# Shaping a minibinder against XisI

The starting design is a 64-residue minibinder with three strands and a helix. Modelling finds no convincing way for it to sit on its target, the XisI protein from Cyanophyceae. All structures and binding effects here are computed, and experiments would be needed to confirm them.

Target sequence: MDTLEHHRQIIRSVIDEYHQLNLNAPDPAIESVCVFDDIRDNYLLLLMGWQGSERIKSVMIHVRLHNNKFWIEEDWTEDGVATDLLQAGIEHNKIVLAFHPPQLRQHTEFAVT

Starting binder: MSREIVEKATLEDPKGKLRDVLVIVREDEDGDITVEIIGRYRQPSAEEREHYQEVIEEYKELLR

Computed backbone of the complex, before any changes:
Amino acid sequence: MDTLEHHRQIIRSVIDEYHQLNLNAPDPAIESVCVFDDIRDNYLLLLMGWQGSERIKSVMIHVRLHNNKFWIEEDWTEDGVATDLLQAGIEHNKIVLAFHPPQLRQHTEFAVT
Amino acid sequence: MSREIVEKATLEDPKGKLRDVLVIVREDEDGDITVEIIGRYRQPSAEEREHYQEVIEEYKELLR
Repeated sequence: MDTLEHHRQIIRSVIDEYHQLNLNAPDPAIESVCVFDDIRDNYLLLLMGWQGSERIKSVMIHVRLHNNKFWIEEDWTEDGVATDLLQAGIEHNKIVLAFHPPQLRQHTEFAVT
Repeated sequence: MSREIVEKATLEDPKGKLRDVLVIVREDEDGDITVEIIGRYRQPSAEEREHYQEVIEEYKELLR
């Protein structure tokens, strides 16, 4: 299995685990939806629903695979998707905290680009 | 003249758990000071941001 396909399997598994946690603690107002685009390498977990007449729609997780790295564009998880990636054996230098402006990334242990 | 200070910190979240954060202190051209606290690993929740409001006032004095 090549490296990119291996990374795809990792991020699909990580996001699916959060999705399963949502399904195991269901909120009738909220639907958890995985969006896995293996063609352009975007991996998302969406929370969608209605509270009365108010639309609820948010991105809980958004990770891109680009340039042999995990680009975390959105992350509202309790301990951070980066933690799950490190536990899966991904090195710090293969993870970009893309929800930070580029000039702030140098202050973390993760890659800037 | 604007200036920016970025400090690494460990702060207690609303549940008492220690979280690694970055504290960004900025002074704009009018002399107004803003402070932002961001997570080092993920985005801070609304509860965390509210909890950190007291800490933000302390960091604004760092530019004095």

Every substitution is made in the binder. Each mutant is built from and compared with the current lead, the best design so far, which at first is the starting design.

## Mutant 1

What does changing glutamate 4 to tyrosine, in the first strand, do?

Result: Predicted binding is about the same. Trading a negative charge for an aromatic ring leaves the binder without a reliable pose, and the substitution is dropped.

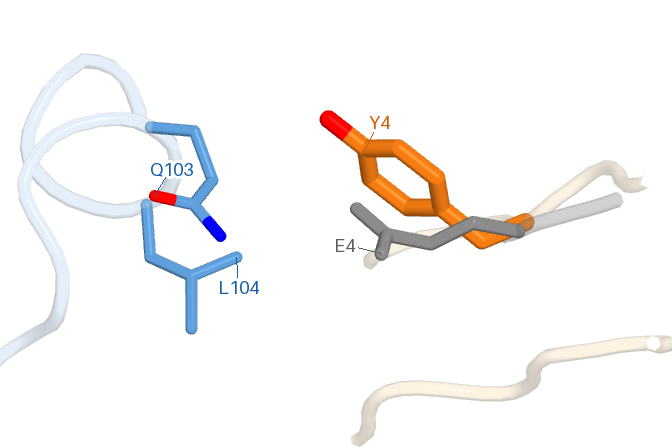
Glutamate 4 to tyrosine near target Gln103 and Leu104, with the old side chain gray, the new one orange and target residues blue. Throughout, dashed lines are the polar contacts of just the one model drawn; the text goes by what most predictions agree on, which may be fewer bonds.

## Mutant 2

How does isoleucine 24 to histidine, in the second strand, fare?

Result: The mutant is a comparable predicted binder. Neither the hydrophobic side chain nor the polar ring gives a settled placement, so Ile24 stays.

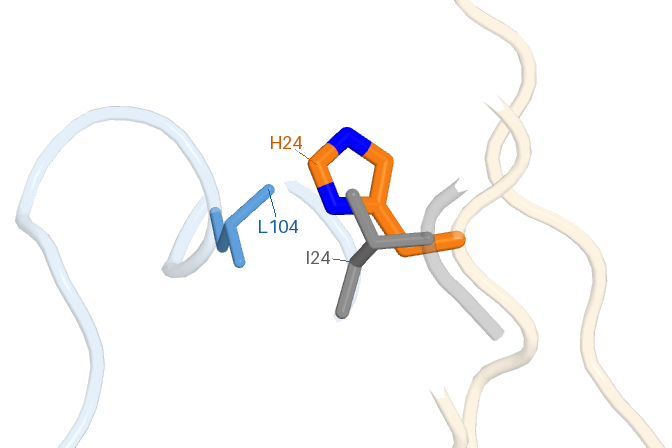
Isoleucine 24 to histidine, with target Leu104.

## Mutant 3

What follows from lysine 17 to tyrosine, also in the second strand?

Result: The prediction hardly moves. A ring replaces a flexible positive side chain, but the docking remains uncertain and Lys17 is retained.

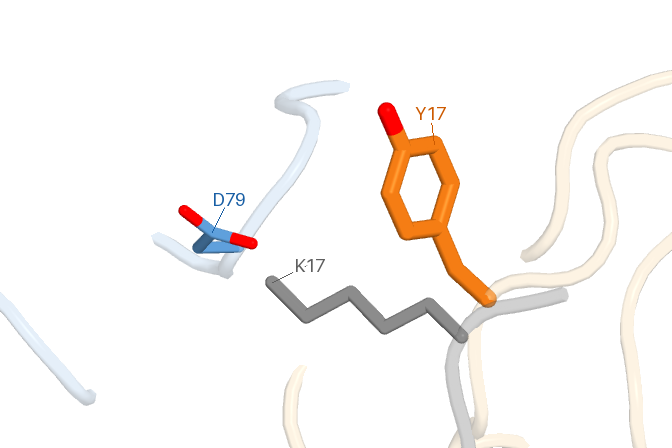
Lysine 17 to tyrosine, with target Asp79.

## Mutant 4

What happens on changing isoleucine 24 to tyrosine?

Result: This is neither a better nor a poorer predicted binder. The larger ring, like histidine, yields no dependable pose, and the current lead is unchanged.

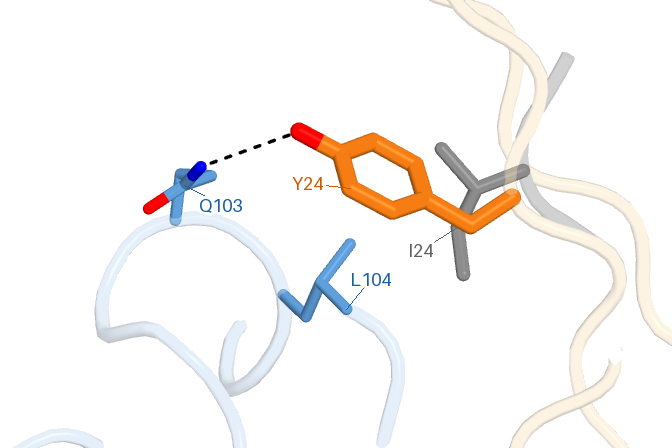
Isoleucine 24 to tyrosine, with target Gln103 and Leu104.

## Mutant 5

What is the effect of glutamate 4 to aspartate?

Result: Predicted binding stays level. Where Glu4 has no defined partner, the shorter Asp4 is modelled hydrogen bonding to target His107. That bond brings no overall gain, and the substitution is not kept.

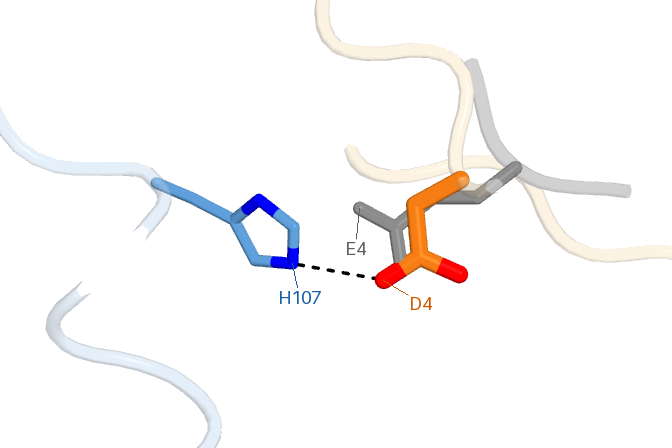
Glutamate 4 to aspartate, with target His107 and the old binder overlaid on the new pose.

## Mutant 6

How does tyrosine 41 to phenylalanine, in the loop after the third strand, compare?

Result: It is an equivalent predicted binder, and Tyr41 stays. The pose is unresolved with or without the hydroxyl, so little can be learned here about that group's role.

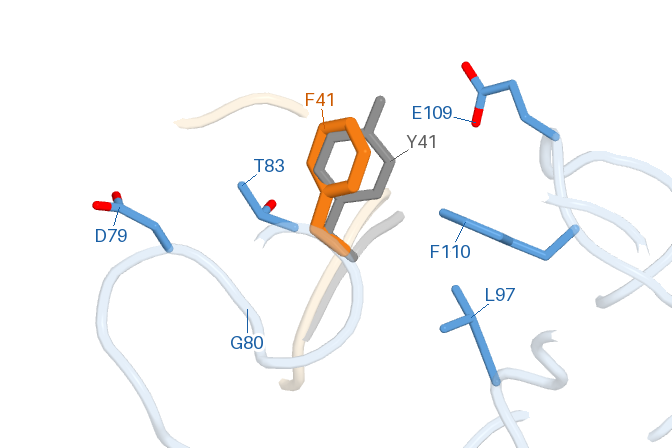
Tyrosine 41 to phenylalanine, with target residues including Leu97, Glu109 and Phe110.

## Mutant 7

What comes of combining glutamate 4 to isoleucine, leucine 22 to glutamine and arginine 26 to alanine?

Result: Predicted binding is essentially unchanged. Removing charges from the first two strands and making position 22 polar still gives no clear placement. None of the substitutions is carried forward.

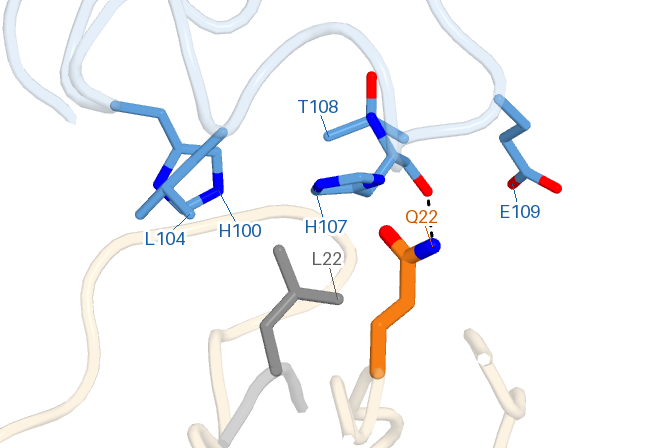
Leucine 22 to glutamine, with target residues including Leu104, His107 and Thr108.

## Mutant 8

How do arginine 42 to glutamate and glutamine 43 to leucine in the loop, with arginine 49 to lysine in the helix, fare?

Result: The mutant is a poorer predicted binder and is set aside. The loop has a charge reversed and loses a polar amide, but neither design docks reliably, so contacts cannot explain the decline.

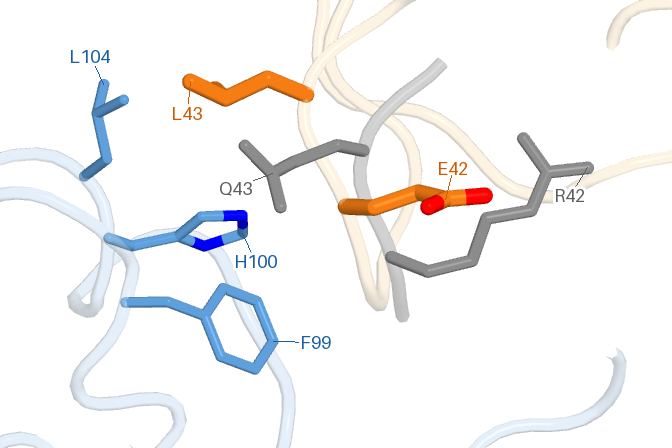
Arginine 42 to glutamate and glutamine 43 to leucine, with target Phe99, His100 and Leu104 and the old binder overlaid on the new pose.

## Mutant 9

What do lysine 8 to arginine, arginine 42 to isoleucine and leucine 63 to tyrosine do together?

Result: This is a better predicted binder and becomes the current lead. A defined pose now appears. In the loop, Ile42 rests against target Asp79, while Arg8 in the first strand only grazes target Glu109. Tyr63 in the helix makes no lasting contact. The loop's new packing may help, but the gain belongs to the set as a whole.

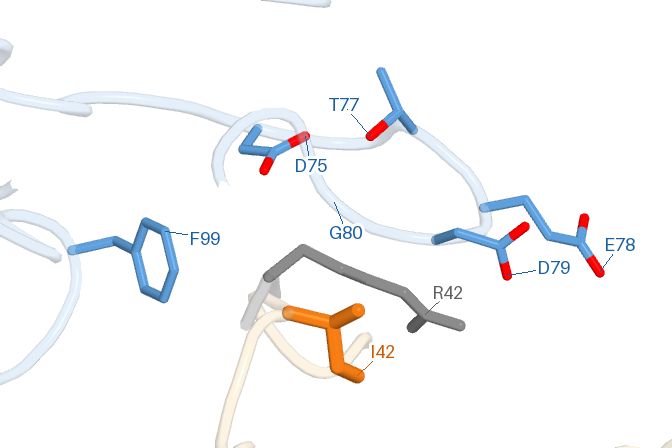
Arginine 42 to isoleucine, with target residues including Glu78, Asp79 and Phe99.

## Mutant 10

What happens with glutamate 36 to serine, isoleucine 38 to glutamine and tyrosine 41 to isoleucine?

Result: The mutant is a far poorer predicted binder and is discarded. In the current lead's third strand, Glu36 lies against target Leu104, and Ile38 against target His100 and Leu104. The loop's Tyr41 hydrogen bonds to target Glu109 and packs against target Phe110. The mutant loses its defined pose, plausibly because it gives up nonpolar surface and an aromatic ring together.

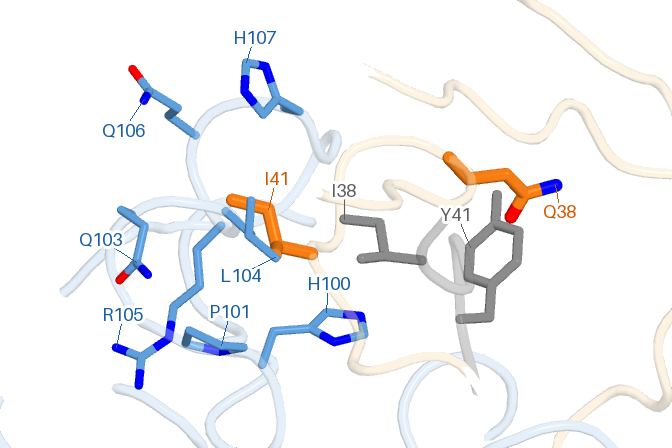
Tyrosine 41 to isoleucine and isoleucine 38 to glutamine, overlaid on the earlier pose, with target residues including His100 and Leu104.

## Mutant 11

How do arginine 40 to alanine, isoleucine 42 to tyrosine and glutamate 54 to proline fare together?

Result: They give a better predicted binder, and all are carried forward. In the loop, Arg40's salt bridge to target Glu109 gives way to Ala40 lightly brushing target Leu97, His100, Thr108 and Phe110. Tyr42 packs against target Asp79 as Ile42 does, and helix position 54 has no steady contact in either design.

Elsewhere, binder Arg19 gains salt bridges to target Glu78 and Asp79. Packing is lost between binder Lys17 and target Glu78, binder Ile24 and target His107, and binder Glu36 and target Leu104. The binder seems to shift, and the new charge pairing may outweigh the losses, though no single substitution can be credited.

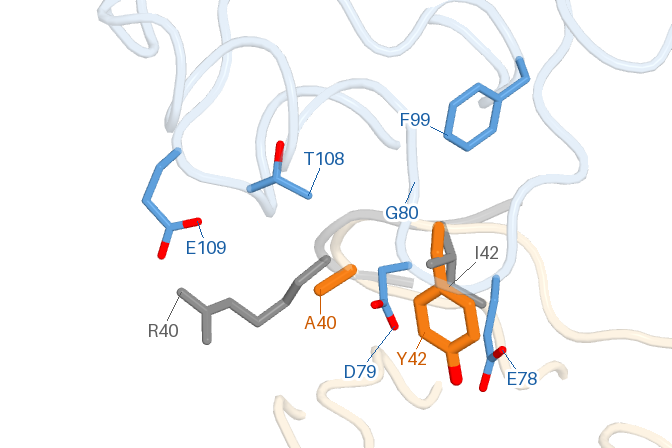
Isoleucine 42 to tyrosine and arginine 40 to alanine, with target residues including Asp79, Phe99 and Glu109.

## Mutant 12

What follows from glutamate 4 to serine, leucine 22 to asparagine and glycine 39 to asparagine?

Result: Predicted binding falls sharply, and the current lead stands. Beforehand, Glu4 just skims target Leu104 and His107, Leu22 packs against target His107, and Gly39 in the third strand makes a backbone hydrogen bond to target His100. Afterwards no reliable pose remains. Asn22 may pack less well, or Asn39 may crowd a close backbone approach, but these effects are not separated.

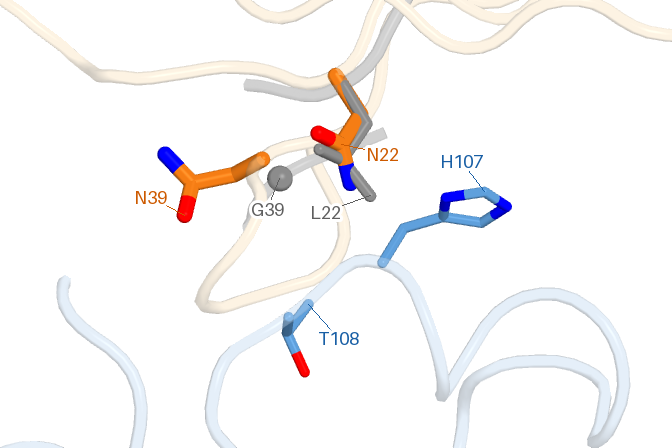
Leucine 22 to asparagine and glycine 39 to asparagine, overlaid on the earlier pose, with target His107 and Thr108.

## Mutant 13

What does arginine 19 to proline, in the second strand, do?

Result: It makes a much poorer predicted binder and is not kept. Arg19 forms salt bridges with target Glu78 and Asp79 and hydrogen bonds to that glutamate's backbone. With proline, which has no charge and tends to disrupt strands, the docking becomes uncertain.

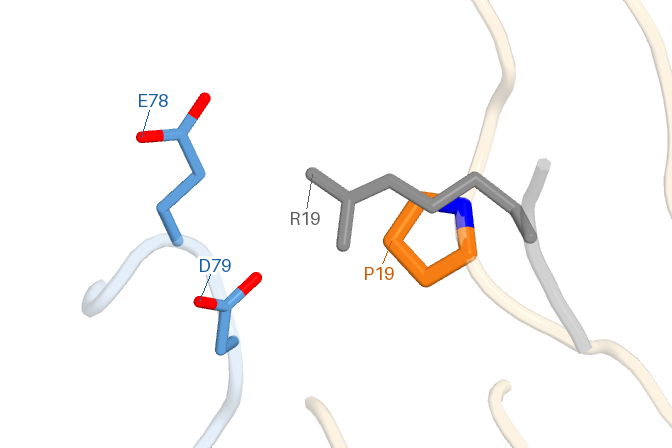
Arginine 19 to proline, with target Glu78 and Asp79.

## Mutant 14

How does arginine 19 to asparagine compare?

Result: This too is a far poorer predicted binder, with no settled pose, so Arg19 stays. Asparagine can hydrogen bond but is short and neutral. Its shared outcome with proline suggests that arginine's charge and reach matter at this acidic target loop.

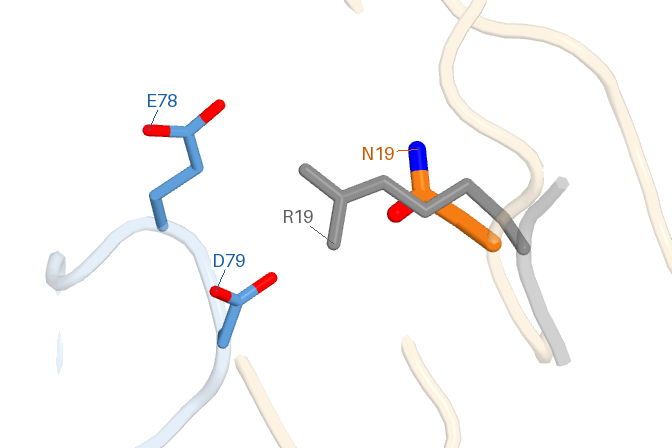
Arginine 19 to asparagine, with target Glu78 and Asp79.

## Mutant 15

What comes of leucine 22 to tyrosine, isoleucine 24 to tyrosine and tyrosine 41 to tryptophan?

Result: The mutant is a markedly poorer predicted binder and is dropped. Position 22 moves from target His107 to target Leu104 and Thr108. Position 24 leaves target Leu104 to pack against target Pro101 and Gln103, hydrogen bonding to the latter. Trp41 keeps target Phe110 and adds target Leu86, but lacks Tyr41's hydrogen bond to target Glu109. Binder Val6 and Ile38 also gain packing on target Leu104.

The new contacts do not explain the decline. The combined bulk may push the binder into a less favorable fit.

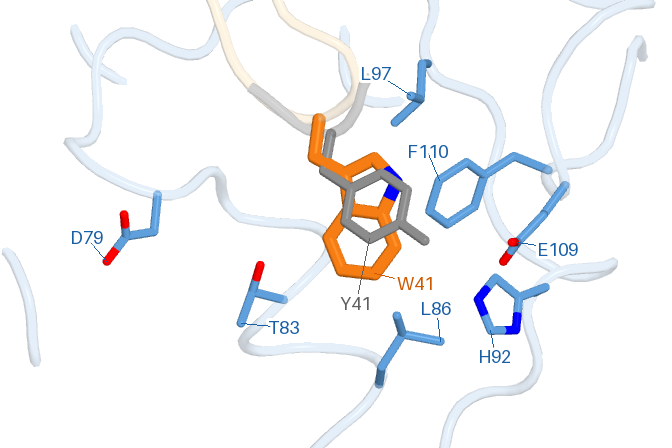
Tyrosine 41 to tryptophan, with target residues including Leu86, His92, Glu109 and Phe110.

## Mutant 16

What is the effect of isoleucine 24 to valine?

Result: This is a better predicted binder and takes over as the current lead. Both side chains pack against target Leu104. Binder Tyr41 gains a hydrogen bond to target His92, although binder Asp13 comes near the like charge of target Glu78. Valine suits strands and is one carbon smaller, which may let the binder seat more comfortably.

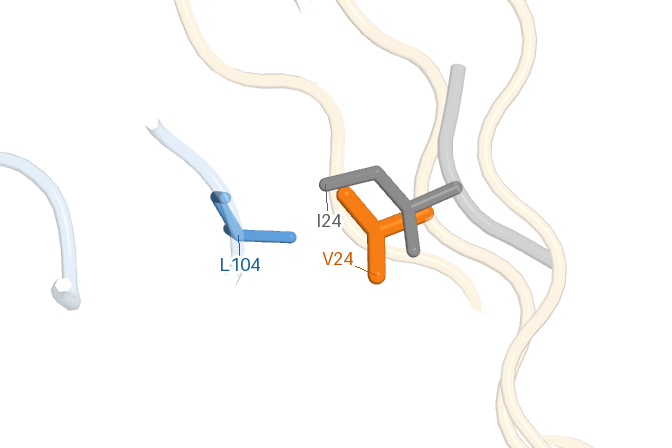
Isoleucine 24 to valine, with target Leu104.

## Mutant 17

How does isoleucine 38 to leucine, in the third strand, fare?

Result: Predicted binding improves, and Leu38 is kept. Either isomer packs against target His100. Elsewhere, binder Lys15 gains a salt bridge to target Glu78, and binder Asp13 no longer sits close to that acid. The different branching may adjust the fit enough to improve charge pairing at a distance.

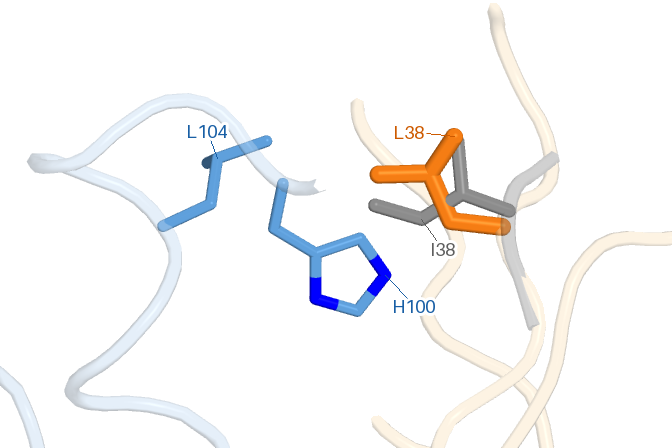
Isoleucine 38 to leucine, with target His100 and Leu104.

## Mutant 18

What happens on changing arginine 26 to glutamine, in the second strand?

Result: The mutant is a similar predicted binder, so the current lead remains. Arg26 only brushes target Leu104, and Gln26 has no steady contact. Binder Arg8 loses a hydrogen bond to the backbone of target His107 at no evident cost. Position 26 appears peripheral.

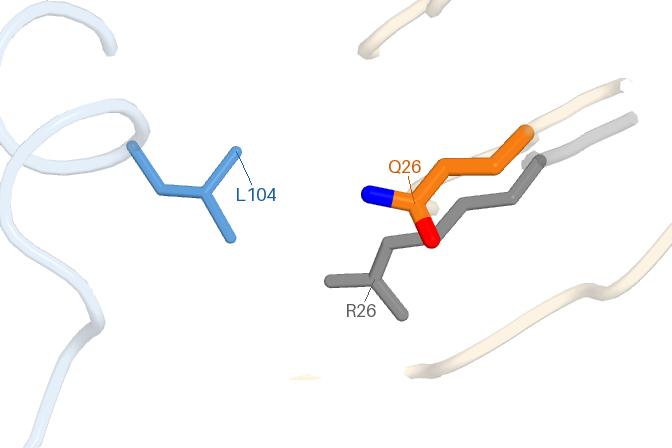
Arginine 26 to glutamine, with target Leu104.

## What XisI wants from a binder

The best design is mutant 17, a far better predicted binder than the start, with a confidently modelled interface. It carries Arg8, Val24, Leu38, Ala40, Tyr42, Pro54 and Tyr63.

Final binder: MSREIVERATLEDPKGKLRDVLVVVREDEDGDITVEILGAYYQPSAEEREHYQPVIEEYKELYR

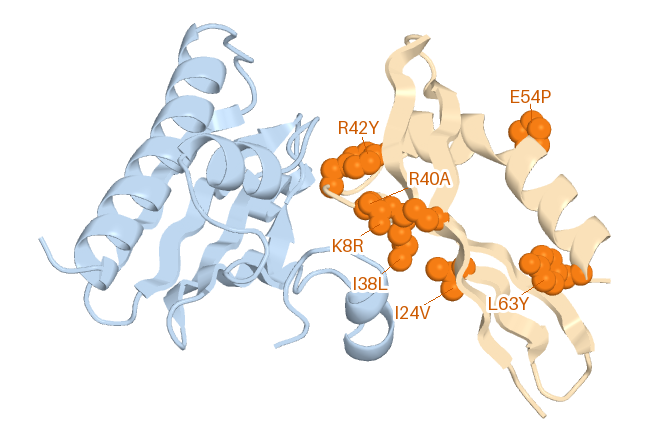
The final complex, with the target pale blue, the binder pale orange and side chains that differ from the start as orange spheres.

The predictions favor long, positive side chains facing the target's acidic loop. Binder Arg19, the best supported, pairs with target Glu78 and Asp79, joined by binder Lys15 at Glu78 and Lys17 at Asp79. Binder Arg8 pairs with target Glu109 and bonds to the backbone of target His107.

Along the target's 100 to 108 stretch, the models favor modest aliphatic side chains: binder Val6 on His107, Leu22 on His107 and Thr108, Val24 on Leu104, and Leu38 on His100. Binder Gly39 adds a backbone hydrogen bond to target His100.

In the binder's loop, the favored design uses rings and polar groups. Tyr41 packs against target Leu86 and Phe110 and hydrogen bonds to target His92, while Tyr42 rests on target Asp79. Gln43 lies against target Trp76 and Phe99 and bonds to the backbone of target Asp75.

The predictions argue against replacing Arg19 with proline or a short neutral residue. They also disfavor combinations that make binder positions 22, 38 or 39 polar, or that enlarge 22, 24 and 41 together, although the individual costs of those substitutions remain unknown.